The binder covers a mostly helical surface of its target, a Card1 CARF domain-containing protein, where aromatic and aliphatic side chains lie among charged ones. All structures and outcomes here come from a structure prediction model rather than from measurement, so real binding may differ.

Target sequence: MEHRSKGMKIWITTVGKSVYAVVNTLWAACKEEGYIPERIYFIYNDEVKENLGRVKKIAKALVESYGAENPETIEIKAEETNFTEFAKKLGEIIKKEKALGNEVAVDMTPGRKFMSAFAMYSGVSKEVRYRADRIYYLHLSDFRYVDKAYPKIPFNKQKLYEMKRSLGILNDF

Starting minibinder, 81 residues: MISILKRLFKKYFEKNKSKVKDEEDFIVLFFKFLREMRLKAKKSGSLADLAETLQEYDPEILAELIDKWLEGGGELNIEDN

In silico complex, binder last:
Amino acid sequence: MEHRSKGMKIWITTVGKSVYAVVNTLWAACKEEGYIPERIYFIYNDEVKENLGRVKKIAKALVESYGAENPETIEIKAEETNFTEFAKKLGEIIKKEKALGNEVAVDMTPGRKFMSAFAMYSGVSKEVRYRADRIYYLHLSDFRYVDKAYPKIPFNKQKLYEMKRSLGILNDF
Amino acid sequence: MISILKRLFKKYFEKNKSKVKDEEDFIVLFFKFLREMRLKAKKSGSLADLAETLQEYDPEILAELIDKWLEGGGELNIEDN
Repeated sequence: MEHRSKGMKIWITTVGKSVYAVVNTLWAACKEEGYIPERIYFIYNDEVKENLGRVKKIAKALVESYGAENPETIEIKAEETNFTEFAKKLGEIIKKEKALGNEVAVDMTPGRKFMSAFAMYSGVSKEVRYRADRIYYLHLSDFRYVDKAYPKIPFNKQKLYEMKRSLGILNDF
Repeated sequence: MISILKRLFKKYFEKNKSKVKDEEDFIVLFFKFLREMRLKAKKSGSLADLAETLQEYDPEILAELIDKWLEGGGELNIEDN
């Protein structure tokens, strides 16, 4: 009977120079964790806008192949140098989705260092309504495989971390 | 021995070959193929063998298919023994 208390799964990522750097983390989360989002947010700036269409196309097809029925992709523009704007927009997305009862995962793999820092911080926010449920990081241990699709990278050369679990951080609901 | 998944994808690829210009297109086509197989299994109500094949999909199968497509210069040569 508990059957319908679960909301949908959400993915928030940033668009970078490498299409595969963005897609591979989501791919690993789908394959290794069974985390198949139904709504995906792409935070981007004008410098990488040309990659947005490519990332959206692959990501949508990817989650559909894992069973998402009608995944939605949402584009969020944030200027690269405006730390406050990025943090605010990330928090607003998390708050909105958590208010709907949805599970929120943030990809800290792509983007600038400060974006990764705010992504990780969102996982430990003291306010539950702003707290991401999962923080994903795909670590590449052999740089020869930069810009390679997930299945072309040997599995002993890449490692998916859900950072909160890896660090022993508990979700409080 | 070729898996059922690879044989079915080869048929799907041949129907859609003109849409595949690069590796990203090839990957997207494979994902669309998998989605269509899931939808067909759902409609038929119990294609247990198909559902098991989809559950056993390993991304390394796609890596192998990409390699064969590149080696074939745009043709997908899968040995059907």

Each trial makes one or more replacements in the parent, the best binder design so far.

## Trial 1

Would p.Glu24Asp + p.Arg35Leu + p.Arg38Tyr disrupt binding to the target?

Result: Yes, predicted binding is weaker, so the parent stays. In binder helix 2, Asp24 keeps the contacts with target Arg54 and Ile58 and hydrogen-bonds to target Tyr20, which binder Glu23 releases. Leu35 still rests against target Glu64. Tyr38 gives up arginine's hydrogen bond to the target Ser65 backbone and its packing against Tyr66 and Gly67. An aromatic ring may fit poorly here, but its effect is not isolated.

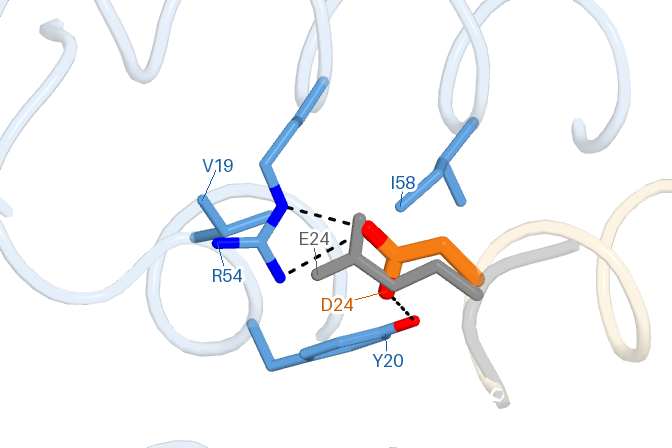
The p.Glu24Asp site, with the old side chain gray, the new one orange, and target Val19, Tyr20, Arg54 and Ile58 blue. These views use one predicted model apiece and draw its polar contacts as dashes; the text follows the consensus of the predictions, so the two can differ.

## Trial 2

Would you keep the p.Asp25Asn + p.Arg38Tyr + p.Ala63Thr variant or drop it?

Result: Drop it; modelled binding suffers badly. In helix 2, neutral Asn25 loses the salt bridge to target Lys57, Tyr38 loses arginine's contacts, and Glu23 again releases target Tyr20. In helix 3, Thr63 gains a hydrogen bond to the target Pro151 backbone and Tyr57 meets target Tyr66. The losses may outweigh the gains, though no single replacement can be blamed.

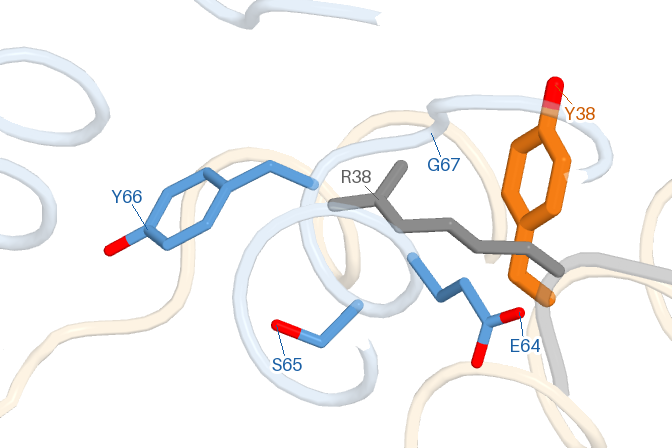
The p.Arg38Tyr site beside target Glu64, Ser65, Tyr66 and Gly67.

## Trial 3

Does p.Asp80Glu leave binding intact?

Result: Yes, predicted binding is essentially untouched, and the parent stays. Neither acidic side chain makes lasting contact with the target from this loop near the binder's C-terminus.

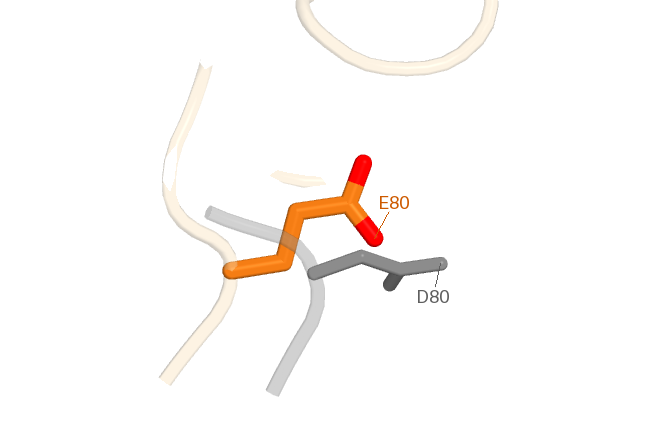
The p.Asp80Glu site, with no target residue close enough to draw.

## Trial 4

True or false: p.Ile27Leu strengthens binding to the target.

Result: False; computed binding is essentially unchanged, and Ile27 is retained. Both isomers lie against target Tyr20 and Trp27 from helix 2, suggesting that these rings accept either hydrophobic shape.

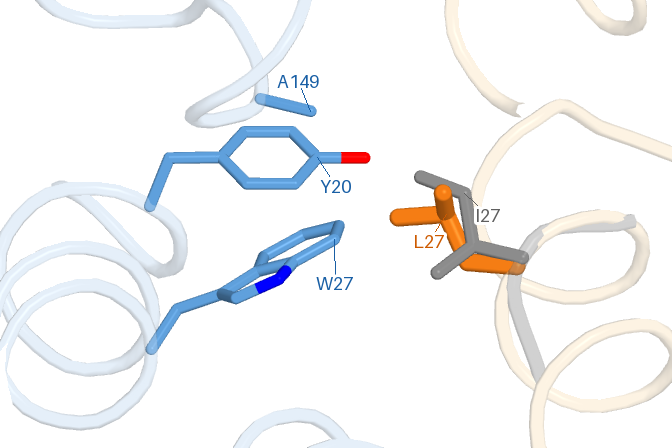
The p.Ile27Leu site with target Tyr20, Trp27 and Ala149.

## Trial 5

Is binding stronger or weaker with p.Arg35Lys + p.Arg38Trp + p.Asp67Tyr?

Result: Weaker, by prediction, so the parent stays. Lys35 adds a salt bridge to target Glu64, but Trp38 loses arginine's hold on target Ser65, Tyr66 and Gly67. In helix 3, Tyr67 forfeits the salt bridge to target Lys152, and binder Glu23 leaves target Tyr20 to pair with that lysine. Either aromatic replacement could be responsible.

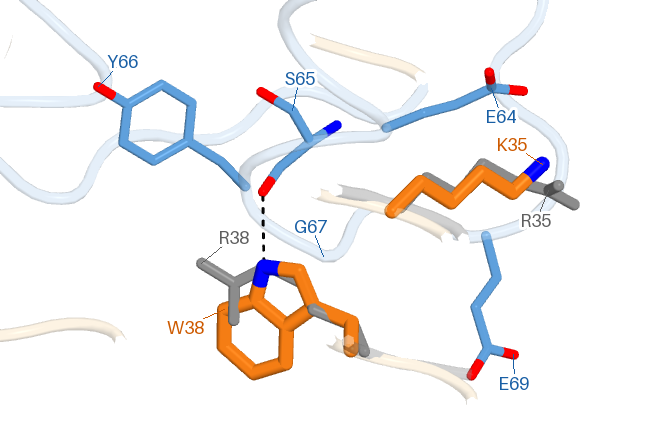
The p.Arg38Trp + p.Arg35Lys sites with target Glu64, Ser65, Tyr66, Gly67 and Glu69.

## Trial 6

Would p.Arg35Lys alone disrupt binding?

Result: No, binding looks undisturbed in the model, and Arg35 is retained. Lysine keeps the packing against target Glu64 and adds a salt bridge to it, while binder Ala63 meets target Lys152. This points to the aromatic replacements as the likelier trouble in trial 5.

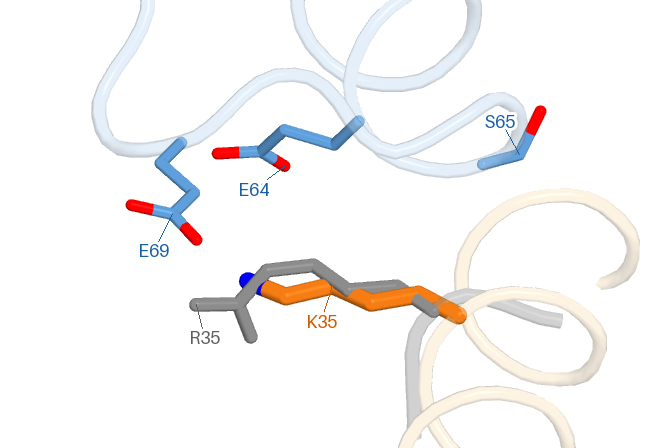
The p.Arg35Lys site near target Glu64, Ser65 and Glu69.

## Trial 7

Would you keep the p.Phe33Trp + p.Asp49Glu + p.Glu79Asp variant or drop it?

Result: Keep it; predicted binding improves, and this becomes the parent. The positions lie in helix 2, helix 3 and a loop, respectively, and none steadily touches the target before or after. Elsewhere, target Lys31 gains hydrogen bonds to the backbones of binder Gln55 and Glu56 and a salt bridge to binder Asp58, while binder Lys42 loses its pairing with target Glu69. The replacements may indirectly seat helix 3 better, but none can be credited alone.

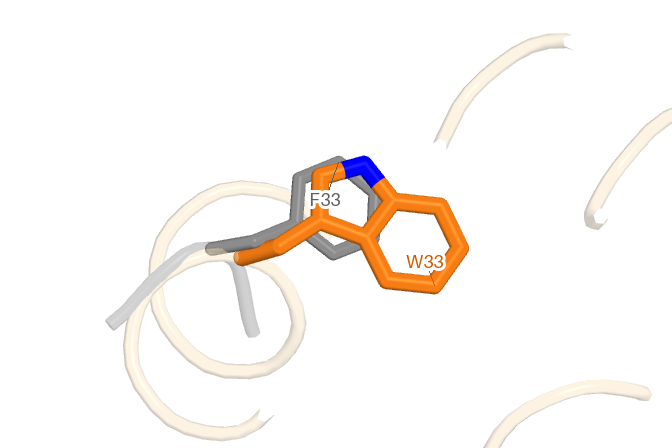
The p.Phe33Trp site, with no target residue within drawing range.

## Trial 8

Does p.Leu34Lys leave binding intact?

Result: Yes, and it improves modelled binding, so Lys34 joins the parent. This helix 2 position lies against target Ser65 both before and after, so the contacts do not explain the gain. Lysine's flexible chain and charged tip may suit this polar edge better than leucine does.

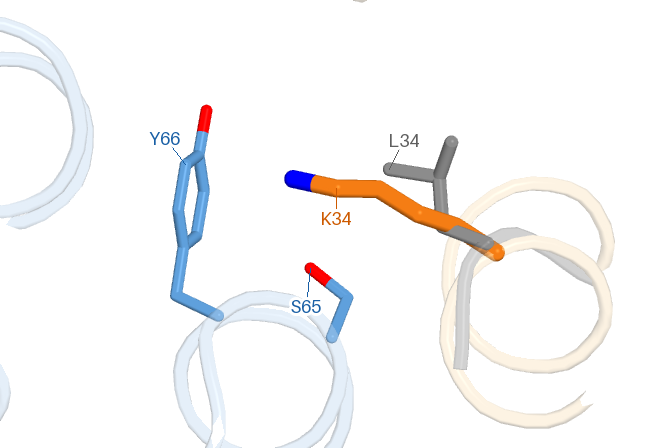
The p.Leu34Lys site beside target Ser65 and Tyr66.

## Trial 9

True or false: p.Glu23Asp + p.Glu24Arg + p.Leu62Asn strengthens binding.

Result: False; binding is expected to be far weaker, and the parent stays. The model cannot place this variant reliably, so only the old contacts offer clues. Asp23 shortens a side chain that reaches target Tyr20, Arg24 reverses a charge paired with target Arg54, and Asn62 puts a polar amide where helix 3 covers target Trp27 and Pro151. Charge repulsion and lost hydrophobic packing are both plausible causes.

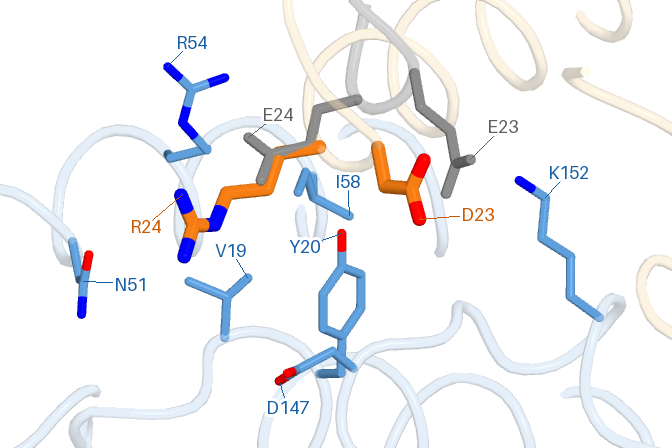
The p.Glu24Arg + p.Glu23Asp sites with target residues including Tyr20, Arg54, Ile58 and Lys152.

## Trial 10

Pick the word for the p.Val28Tyr variant's binding: stronger or weaker?

Result: Neither; it is predicted to be about equal, and Val28 is retained. From helix 2, tyrosine keeps valine's contacts with target Lys57 and Ile58 and also reaches Ala61. Binder Glu24 leaves target Ile58 and binder Asp25 loses its salt bridge to target Lys57, perhaps offsetting the extra packing.

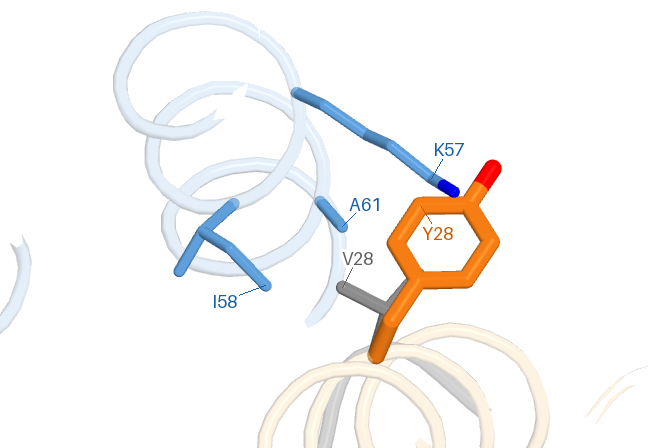
The p.Val28Tyr site with target Lys57, Ile58 and Ala61.

## Trial 11

Would p.Lys6Met + p.Phe31Leu + p.Pro59Val disrupt binding?

Result: No, computed binding looks undisturbed, and the parent stays. Position 6, in helix 1, has no steady target partner. In helix 2, Leu31 covers target Trp27, Ala61, Leu62 and Ser65 as phenylalanine does. In helix 3, Val59 keeps target Lys31 and Pro151 and adds Tyr150. The bond from binder Glu23 to target Tyr20 disappears, suggesting that it is dispensable.

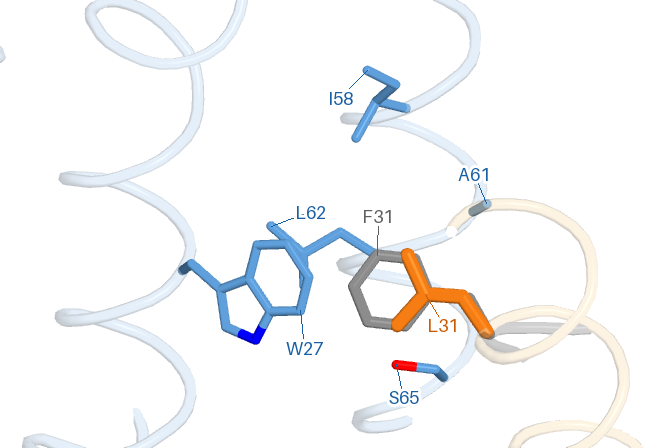
The p.Phe31Leu site among target Trp27, Ile58, Ala61, Leu62 and Ser65.

## Trial 12

Would you keep the p.Gln55Met variant or drop it?

Result: Either way; predicted binding doesn't shift, so Gln55 remains. The hydrogen bond to target Lys31 survives, as it uses the helix 3 backbone. Methionine loses glutamine's contact with target Tyr66, but binder Lys34 now meets that ring and may compensate.

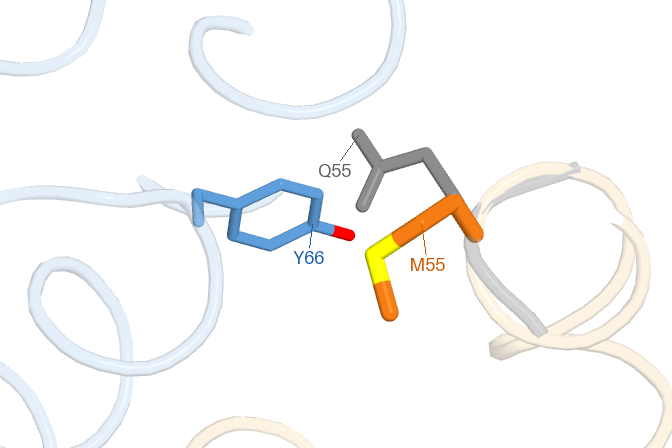
The p.Gln55Met site near target Tyr66.

## Trial 13

Does p.Glu24Met + p.Phe31Leu + p.Gln55Asn leave binding intact?

Result: Yes, modelled binding is essentially untouched, and the parent stays. Met24 trades its salt bridge for broader packing across target Val19, Tyr20, Arg54 and Ile58. Binder Asp22 takes over the pairing with target Arg54, possibly cushioning the change, while binder Asp25 releases target Lys57. Leu31 again preserves phenylalanine's contacts, and Asn55 keeps the backbone bond to target Lys31 but leaves target Tyr66.

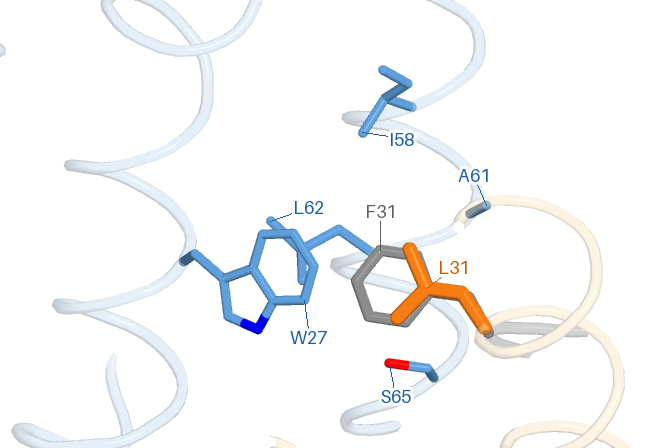
The p.Phe31Leu site in this variant, with target Trp27, Ile58, Ala61, Leu62 and Ser65.

## Trial 14

True or false: p.Arg38Met strengthens binding to the target.

Result: False; predicted binding is essentially unchanged, and Arg38 remains. In this parent, arginine hydrogen-bonds to the target Glu64 backbone and rests against Gly67, whereas methionine only grazes target Ser65. Arginine's contacts therefore seem to contribute little here.

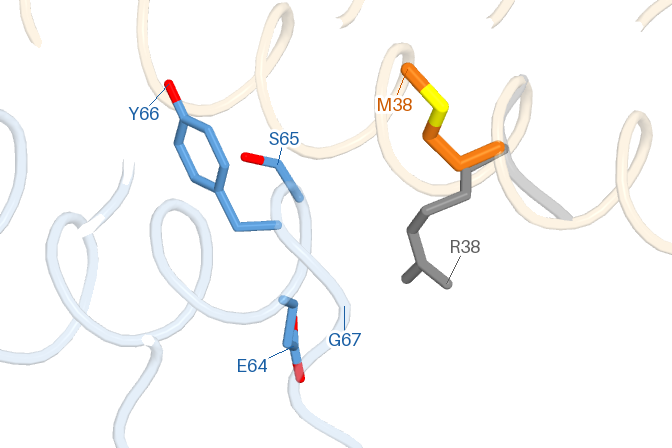
The p.Arg38Met site beside target Glu64, Ser65, Tyr66 and Gly67.

## Trial 15

Is binding stronger or weaker with p.Gln55Met + p.Glu56Lys + p.Pro59Val?

Result: Neither; it is computed to be about equal, and the parent stays. In helix 3, Met55 and Lys56 both keep their backbone bonds to target Lys31, which may explain why even a charge reversal is tolerated. Met55 holds onto target Tyr66 this time, Val59 adds target Tyr150, and binder Lys34 gains a hydrogen bond to target Ser65.

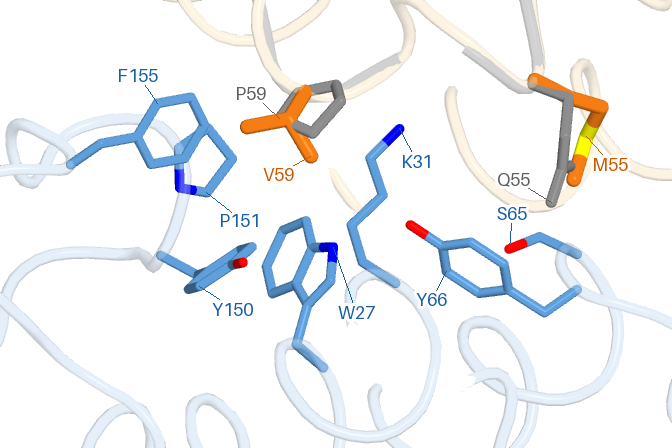
The p.Pro59Val + p.Gln55Met sites with target residues including Lys31, Tyr66, Tyr150 and Pro151.

## Trial 16

Would p.Ser44Asp disrupt binding?

Result: No, predicted binding looks undisturbed, and Ser44 is retained. Neither residue engages the target steadily from this loop, so the added charge probably matters little.

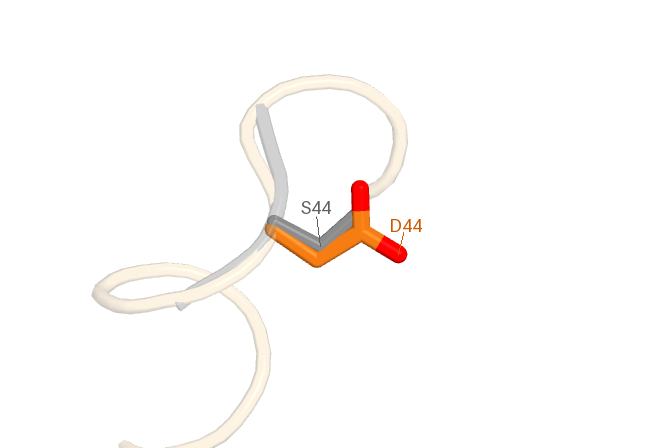
The p.Ser44Asp site, with no target residue near enough to show.

## Trial 17

Would you keep the p.Phe31Ile variant or drop it?

Result: Drop it; binding is expected to suffer. Isoleucine still meets target Trp27, Ala61 and Leu62 but misses Ser65, which binder Arg35 picks up. Along helix 2, binder Glu23, Asp25 and Val28 lose their links to target Tyr20, Lys57 and Ile58, respectively. Since leucine is tolerated in trials 11 and 13, the cause may be isoleucine's branching close to the backbone rather than the missing ring.

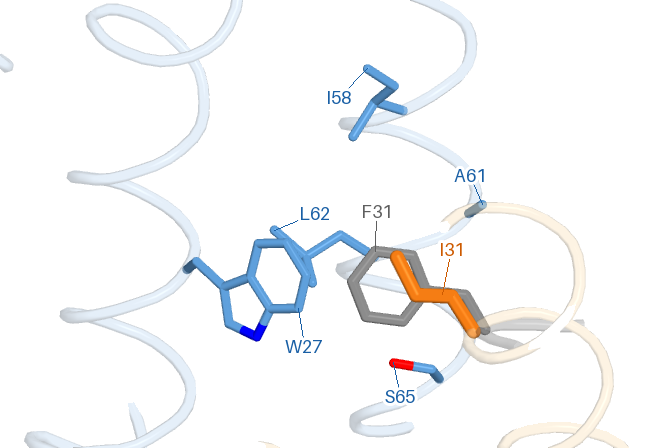
The p.Phe31Ile site among target Trp27, Ile58, Ala61, Leu62 and Ser65.

## Trial 18

Does p.Arg38Val leave binding intact?

Result: Yes, modelled binding is essentially untouched, and the parent stays. Valine loses arginine's contacts with target Glu64 and Gly67, while binder Lys34 gains a hydrogen bond to the target Ser65 backbone. The earlier setbacks with aromatics at position 38 may thus reflect ring bulk, the accompanying replacements or a parent lacking Lys34.

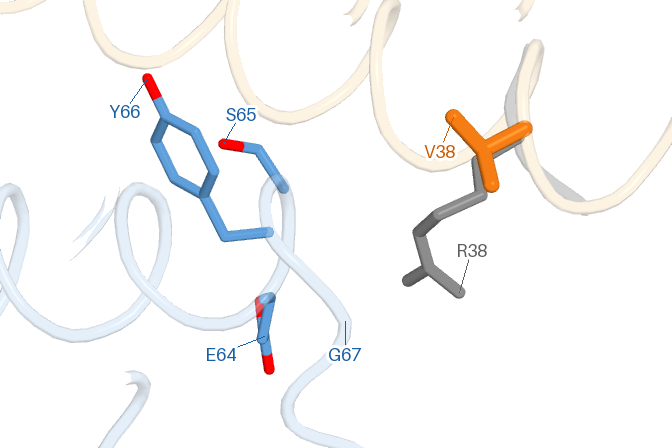
The p.Arg38Val site near target Glu64, Ser65, Tyr66 and Gly67.

## The final design

The best design comes from trial 8. It carries p.Phe33Trp + p.Leu34Lys + p.Asp49Glu + p.Glu79Asp and is predicted to bind far better than the starting design.

Final sequence: MISILKRLFKKYFEKNKSKVKDEEDFIVLFFKWKREMRLKAKKSGSLAELAETLQEYDPEILAELIDKWLEGGGELNIDDN

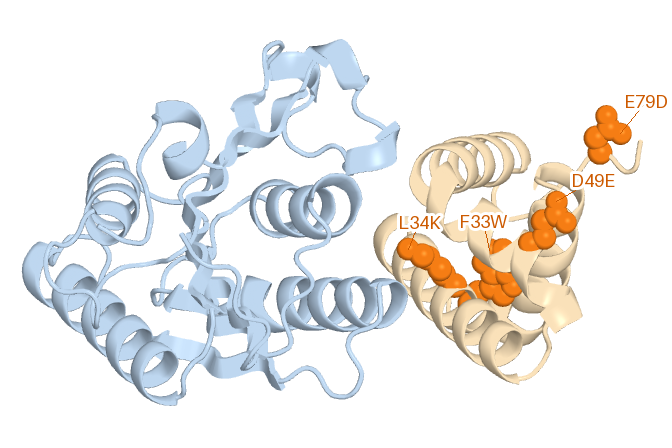
The whole final complex, with the target pale blue, the binder pale orange and side chains that differ from the start as orange spheres.

## What this target wants

The predictions favor a hydrophobic center. Binder Ile27, Phe31 and Leu62 gather around target Trp27, binder Val28 covers target Lys57 and Ile58, and binder Pro59 and Ala63 meet target Pro151. Leucine at 27 and tyrosine at 28 are tolerated, as are leucine at 31 and valine at 59 in the combinations tried.

Around that center, the favored design pairs binder Glu24, Asp25, Asp58 and Asp67 with target Arg54, Lys57, Lys31 and Lys152, respectively, though the first two pairs can be traded for other contacts. Binder positions 55 and 56 hold target Lys31 through their backbones and accept other side chains. The predicted gains come from lysine at 34 and from Trp33, Glu49 and Asp79 as a group.

The predictions argue against isoleucine at 31. With less certainty, because these come only in combinations, they also discourage arginine at 24, asparagine at 62 and aromatic side chains at 38 or 67.